Biochemist: Our target is a C-type lectin domain-containing protein from Cyprinodontiformes, possibly one domain of it: MTSSGLLFTLLLCGLWVGANAKCSPRPSAFCETCPAGWTWYGGHCYLFDKNEKDWADAEKYCNSLGGNLASLQSTDEYTFIRDLIAKTSGSNPRTWVGGSDAVKNGAWMWSDGSNFVFNFWAKNEPNNYGGVESCMEINYNGQDYVNDENCSRKNSVICSRDP

The starting design is an 87-residue minibinder: QGLTAEEYAELAKRLKEKAQRGEATDEDEEALFQAYRELMRLLADANQSGDGPKADEVRRYLKEFRRHSREFQEGFREQRAAEAAAQ

Predicted starting complex, target first:
Amino acid sequence: MTSSGLLFTLLLCGLWVGANAKCSPRPSAFCETCPAGWTWYGGHCYLFDKNEKDWADAEKYCNSLGGNLASLQSTDEYTFIRDLIAKTSGSNPRTWVGGSDAVKNGAWMWSDGSNFVFNFWAKNEPNNYGGVESCMEINYNGQDYVNDENCSRKNSVICSRDP
Amino acid sequence: QGLTAEEYAELAKRLKEKAQRGEATDEDEEALFQAYRELMRLLADANQSGDGPKADEVRRYLKEFRRHSREFQEGFREQRAAEAAAQ
């Protein structure tokens, strides 16, 4: 079973398939797909879940699906996420995204580890009410409003993962 | 007990291989979640200290960790599906 021919064949097939034969003319484009039920955008896959969770459970849920709570890296991505939520749910429910200062109070980070250079906060946010740990949500009051909120609140979830 | 970012990435690799052999457990998945939280803490510490090279290092291992974690979840899902079908 582990004959040289079989191993050699798998290695050669991997090289031929991975290099040119199956992914041409844009091999990377053909090799990147999202799992069933996820929506592709900008090199990432997104999934909305209306079942409400606190922030920590939302992150853990996304982790169990191979992803994280979605980060917000551009206006176009933010708009796409809000549109996906609206299409999927028929409304604008308050939804957790991956921003939090719970790991280190006062230090905002994305749970996916990407650089936090975001400036999507609504005017006068984050207000860090009471100095308690805060988590980032979108659709506050059903509006285009990015807010910091108590991480124990239960919100809908938006996950992101690599293809 | 503080592992390095590299050691957490190596842990994720070993757990992924365990899942690919059909040997993963719920305890393994929980260990992966805890390792992820510790990696995030290492990144937060590096960012706060202003140590850019350290933060870049932690991010490189975090990317590795996330890849192995995805592969773990895929393998574990396959394992659970096979176990359910056998019942």

How does it sit?

Structural biologist: Every structure and change in binding here is computed, not measured. The binder's helix 2 runs from target K60 to a patch around target V103, K104 and M109. Helix 3 lies alongside, meeting target G113, N115 and R161. Much of this surface is loops. Each trial mutates the parent, meaning the best design so far.

Biochemist: Binder M40 rests against target S111 and G113, binder D45 forms a salt bridge with target K104, and binder L62 touches target G113. Is binding worse or better with M40L+D45E+L62R?

Structural biologist: Far worse, by prediction. The variant cannot be placed reliably. Arginine may suit the spot beside target G113 poorly, but no single mutation can be blamed.

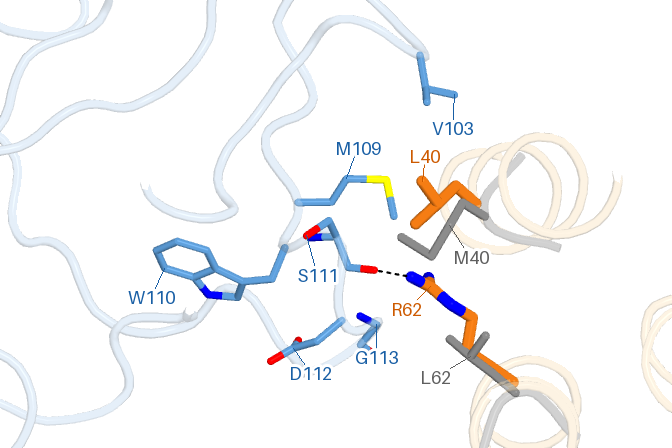
M40L and L62R near target V103, M109, S111 and G113, with old side chains gray, new ones orange and target residues blue. Only one of the repeated predictions is pictured each time, with dashes for its possible hydrogen bonds; a bond that most other predictions lack is treated as absent in the text.

Biochemist: Binder L43, in helix 2, contacts target M109 and G113. True or false: L43P+D45V+L62G, which again alters the partners of target K104 and G113, strengthens binding.

Structural biologist: False; predicted binding gets far weaker, with no dependable pose. Proline and glycine both tend to destabilize helices, so both contact helices may suffer.

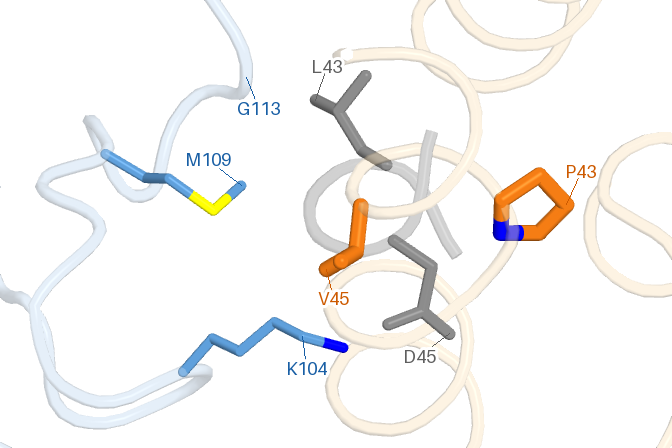
L43P and D45V, laid onto the parent's pose, with target K104, M109 and G113.

Biochemist: Consider R59T in helix 3. The arginine hydrogen-bonds to target N115 and the backbone of target G113. Does the mutation raise, lower, or preserve binding?

Structural biologist: It lowers predicted binding sharply, leaving the binder's placement uncertain. Threonine is probably too short to reach that loop, and it is less comfortable in a helix.

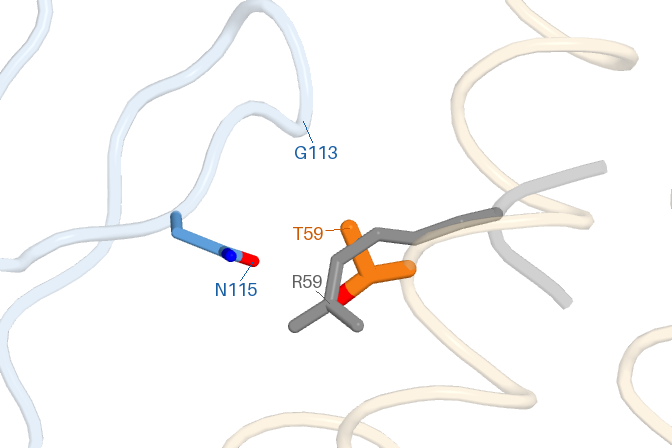
R59T with target G113 and N115.

Biochemist: Binder R41, in helix 2, leans on target V103. Would you label R41L as gain, loss, or neutral?

Structural biologist: Neutral in the prediction, so the parent stays. Leucine also touches target V103, suggesting that this contact needs only a nonpolar stretch of side chain.

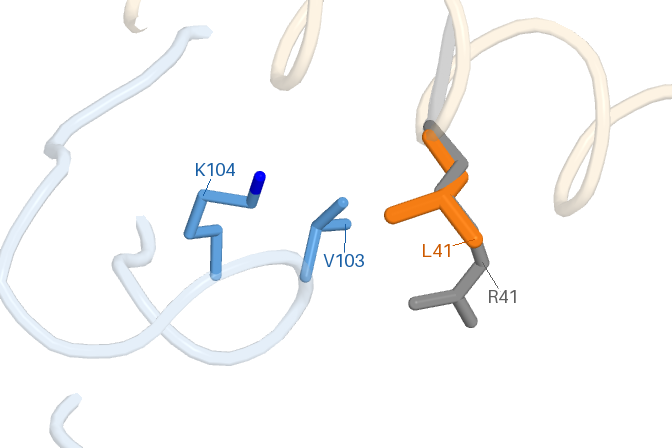
R41L with target V103 and K104.

Biochemist: Binder E29 grazes target S64. In helix 3, R66 hydrogen-bonds to target N68, and E74 pairs with target R161. Is binding worse or better with E29N+R66Y+E74S?

Structural biologist: It is predicted to be much worse, and no trustworthy complex emerges. Losing the salt bridge or fitting a ring into polar surroundings could be responsible, but the effects are inseparable.

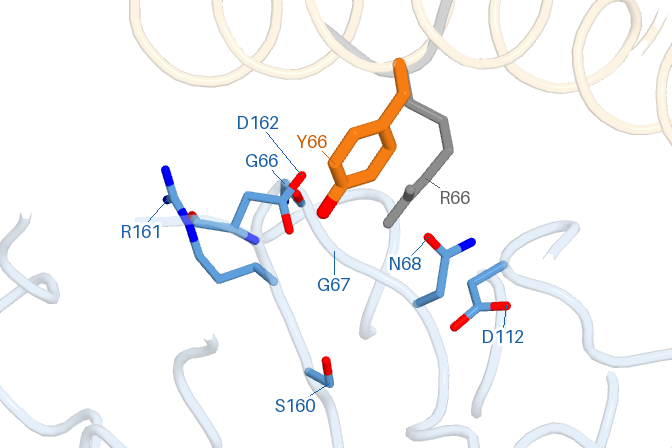
R66Y, laid onto the parent's pose, near target N68, D112, R161 and D162.

Biochemist: True or false: D45L alone, replacing helix 2's salt bridge partner for target K104, strengthens binding.

Structural biologist: False; computed binding is essentially unchanged. Leucine finds no steady contact. Binder Q48 loses its hydrogen bond to target K104, and binder A44 shifts from that lysine to target V103. The salt bridge appears dispensable, though we keep the parent.

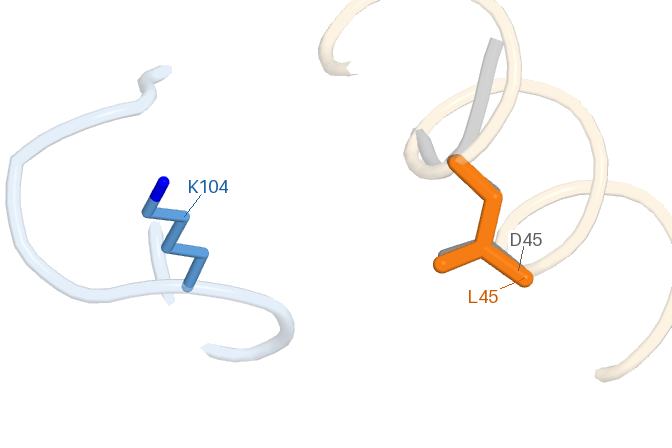
D45L with target K104.

Biochemist: Consider F33Y+R66L+E74P. Binder F33 lies against target K60, while the other two engage target N68 and R161. Does this raise, lower, or preserve binding?

Structural biologist: It greatly lowers modelled binding. Without a reliable pose, I cannot assign new contacts. Proline in helix 3 is one suspect, but the other mutations may contribute.

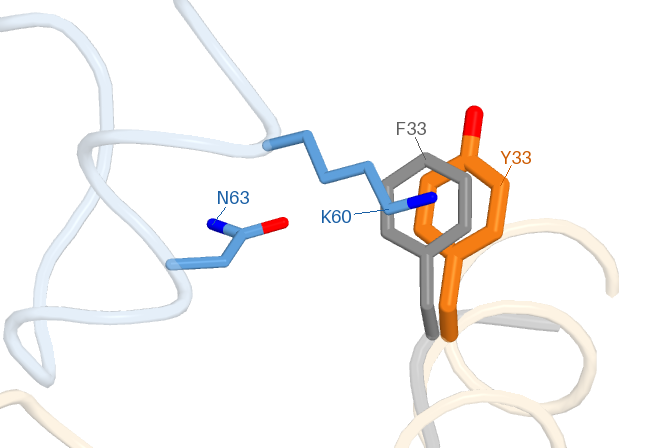
F33Y, laid onto the parent's pose, with target K60 and N63.

Biochemist: Binder Y36, in helix 2, sits against target E59 and S111, hydrogen-bonding to target E59, N68 and the S111 backbone. Is Y36Q a gain, a loss, or neutral?

Structural biologist: A large predicted gain, and it becomes the parent. Glutamine hydrogen-bonds to target E59, N63 and N68. A slimmer, flexible amide probably fits this polar cluster better than a rigid aromatic ring.

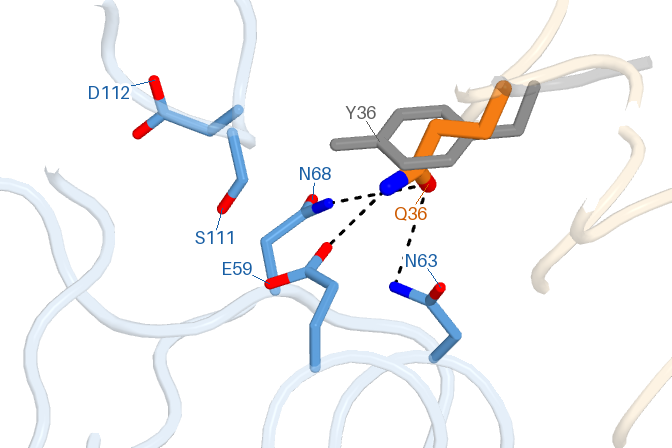
Y36Q with target E59, N63, N68 and S111.

Biochemist: Binder E29 brushes target S64, binder A44 nestles against target K104 and M109, and binder R59 bonds to target G113 and N115. Is binding worse or better with E29F+A44I+R59P?

Structural biologist: Far worse in the prediction, with no clear placement. Replacing R59 is costly even alone, and proline may also distort helix 3. The other mutations cannot be judged separately.

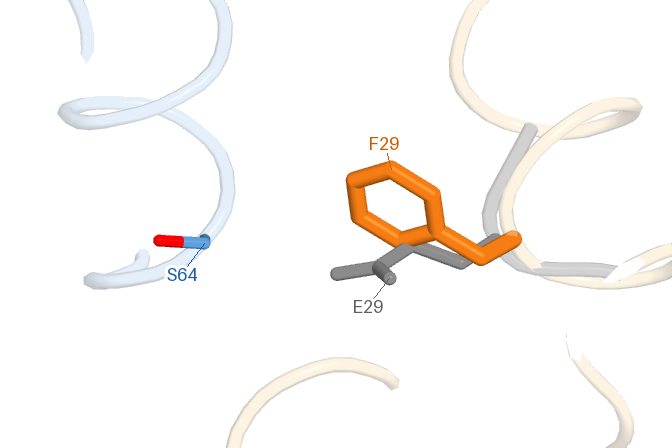
E29F, laid onto the parent's pose, with target S64.

Biochemist: True or false: L43I, at the helix 2 leucine touching target M109 and G113, strengthens binding.

Structural biologist: False; expected binding is about the same, and the parent stands. Isoleucine keeps target M109 but loses target G113, so the nonpolar contact with methionine may be sufficient.

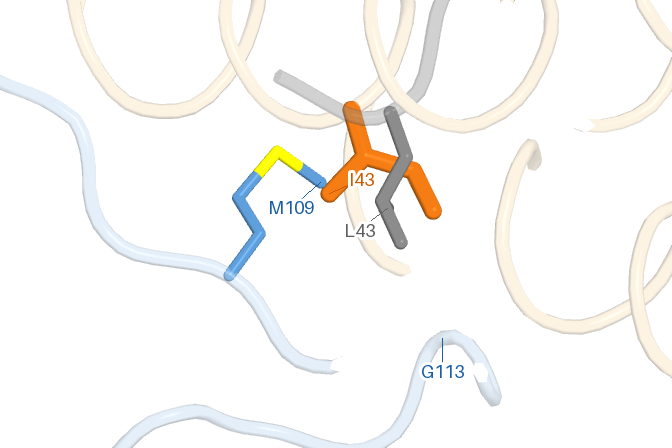
L43I with target M109 and G113.

Biochemist: Consider R37M in helix 2, where arginine only skims target V103. Does it raise, lower, or preserve binding?

Structural biologist: It raises predicted binding greatly and is carried forward. Methionine settles against target V103. Binder F33 gains target A56 and E59 while leaving N63, and binder Q36 trades its bonds to target N63 and N68 for one to the S111 backbone. An uncharged side chain probably suits this nonpolar spot and lets the helix seat better.

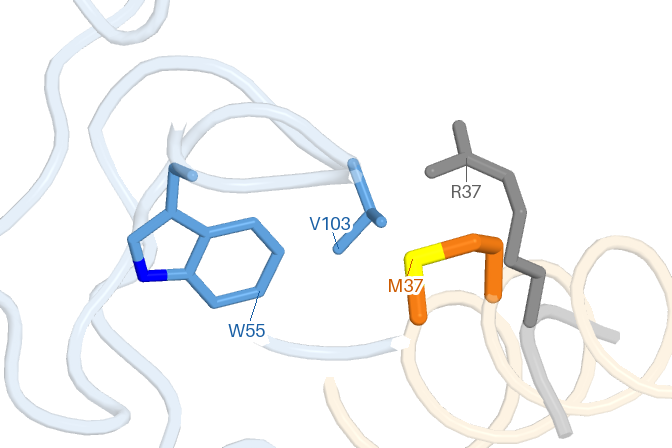
R37M with target W55 and V103.

Biochemist: Binder D45 pairs with target K104, binder L62 meets target G113, and helix 3's Q73 rests on target N63 and S64. Is D45Y+L62H+Q73T a gain, a loss, or neutral?

Structural biologist: A large computed loss. Tyrosine lies along target K104, histidine touches target D112 and G113, and threonine bonds to the target's N63 backbone while touching S64. Binder R70 gains contact with target D162, and binder M37 leaves target V103. These contacts don't readily explain the drop.

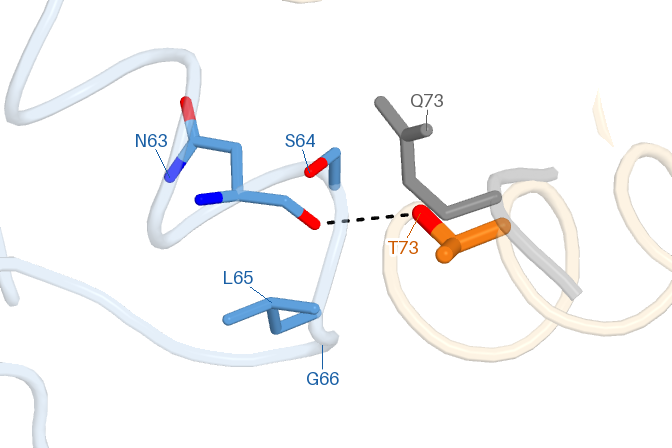
Q73T with target N63, S64, L65 and G66.

Biochemist: Binder M40 now touches target V103 and S111, binder R59 bonds to target N115, and binder Q73 meets target N63 and S64. Is binding worse or better with M40Y+R59A+Q73M?

Structural biologist: Much worse, as modelled, and the pose is unresolved. Alanine cannot supply arginine's hydrogen bond, and tyrosine may crowd position 40, although neither effect is isolated.

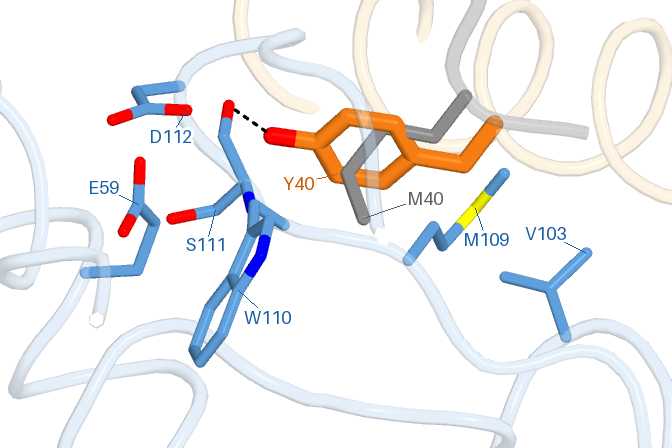
M40Y near target E59, V103, M109 and S111.

Biochemist: Binder E71, in helix 3, has no lasting target contact. True or false: E71K strengthens binding.

Structural biologist: False; predicted binding hardly moves, so the parent remains. Lysine finds no steady partner either, which likely explains why reversing the charge is tolerated.

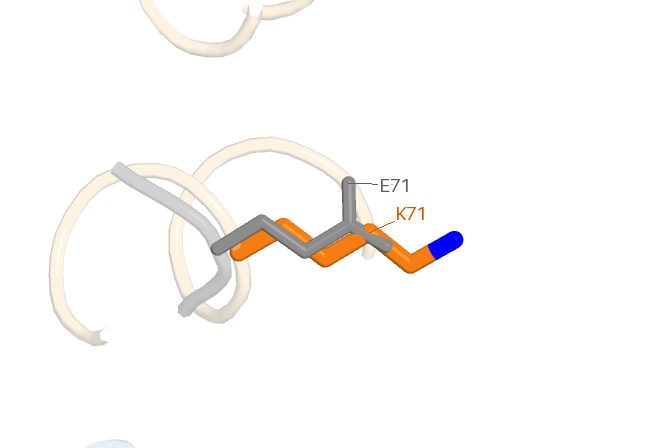
E71K, with no target residue near enough to draw.

Biochemist: Consider N47V+L62F+R66N. Helix 2's N47 just reaches target M109, binder L62 contacts target G113, and binder R66 bonds to target N68 and touches target D112. Does this raise, lower, or preserve binding?

Structural biologist: It raises predicted binding, giving a new parent. Valine rests on target M109, phenylalanine covers target D112 and G113, and asparagine hydrogen-bonds to the target's D112 backbone. Binder Q36 and Q48 gain packing against target E59 and A107 respectively, while binder M37 moves from target V103 to W55. Fuller coverage of the loop may help, but the credit belongs to the set.

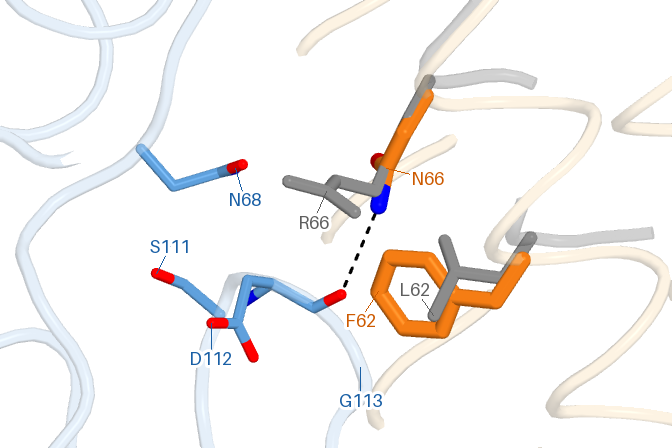
R66N and L62F with target N68, S111, D112 and G113.

Biochemist: Binder E29, in helix 2, makes only glancing contact with target S64. Is E29L a gain, a loss, or neutral?

Structural biologist: Neutral by prediction, and it is not kept. Leucine has no persistent contact, suggesting that this position lies at the interface's edge.

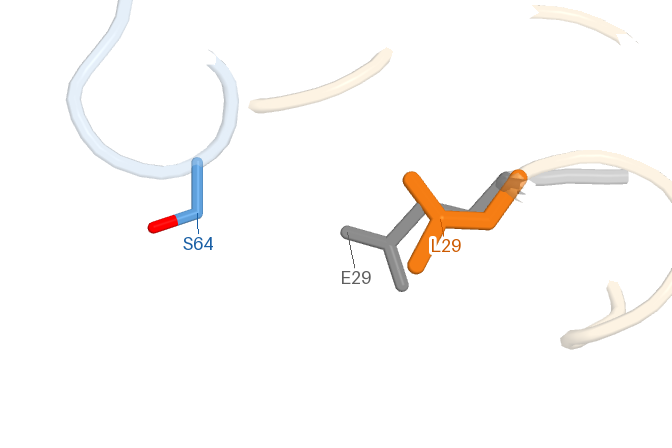
E29L with target S64.

Biochemist: Which design is best overall?

Structural biologist: The one carrying Y36Q+R37M+N47V+L62F+R66N. It is predicted to bind far better than the start, with a confidently modelled interface: QGLTAEEYAELAKRLKEKAQRGEATDEDEEALFQAQMELMRLLADAVQSGDGPKADEVRRYFKEFNRHSREFQEGFREQRAAEAAAQ

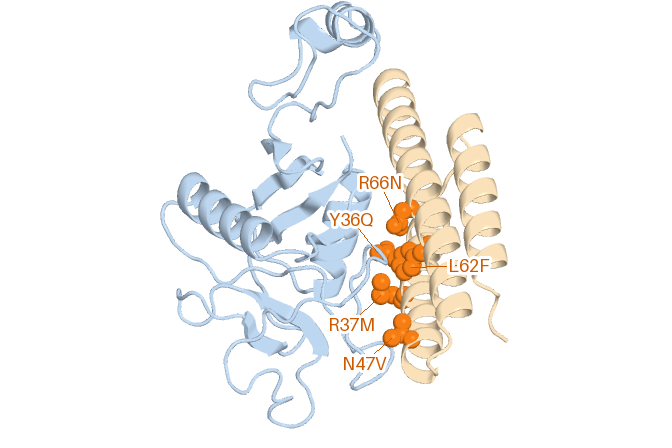
The final complex, with the target pale blue, the binder pale orange and side chains differing from the start as orange spheres.

Biochemist: What does this target want from a binder?

Structural biologist: On helix 2, the predictions favor glutamine over tyrosine at 36, hydrogen-bonding to target E59 and the S111 backbone, and methionine over arginine at 37, near target W55 and V103. Binder F33 covers the target helix, where binder E30 pairs with target K60. Nonpolar side chains at binder 40, 43, 44 and 47 surround target M109.

On helix 3, they favor keeping arginine at 59 to reach target N115. Phenylalanine at 62 and asparagine at 66, along the target's D112 loop, are favored as a set with valine at 47.

Binder positions 29, 41, 45 and 71 tolerate the single mutations tried, and 43 accepts isoleucine. The predictions argue against shortening R59 and, less directly because those mutations come in groups, against proline or glycine within the contact helices.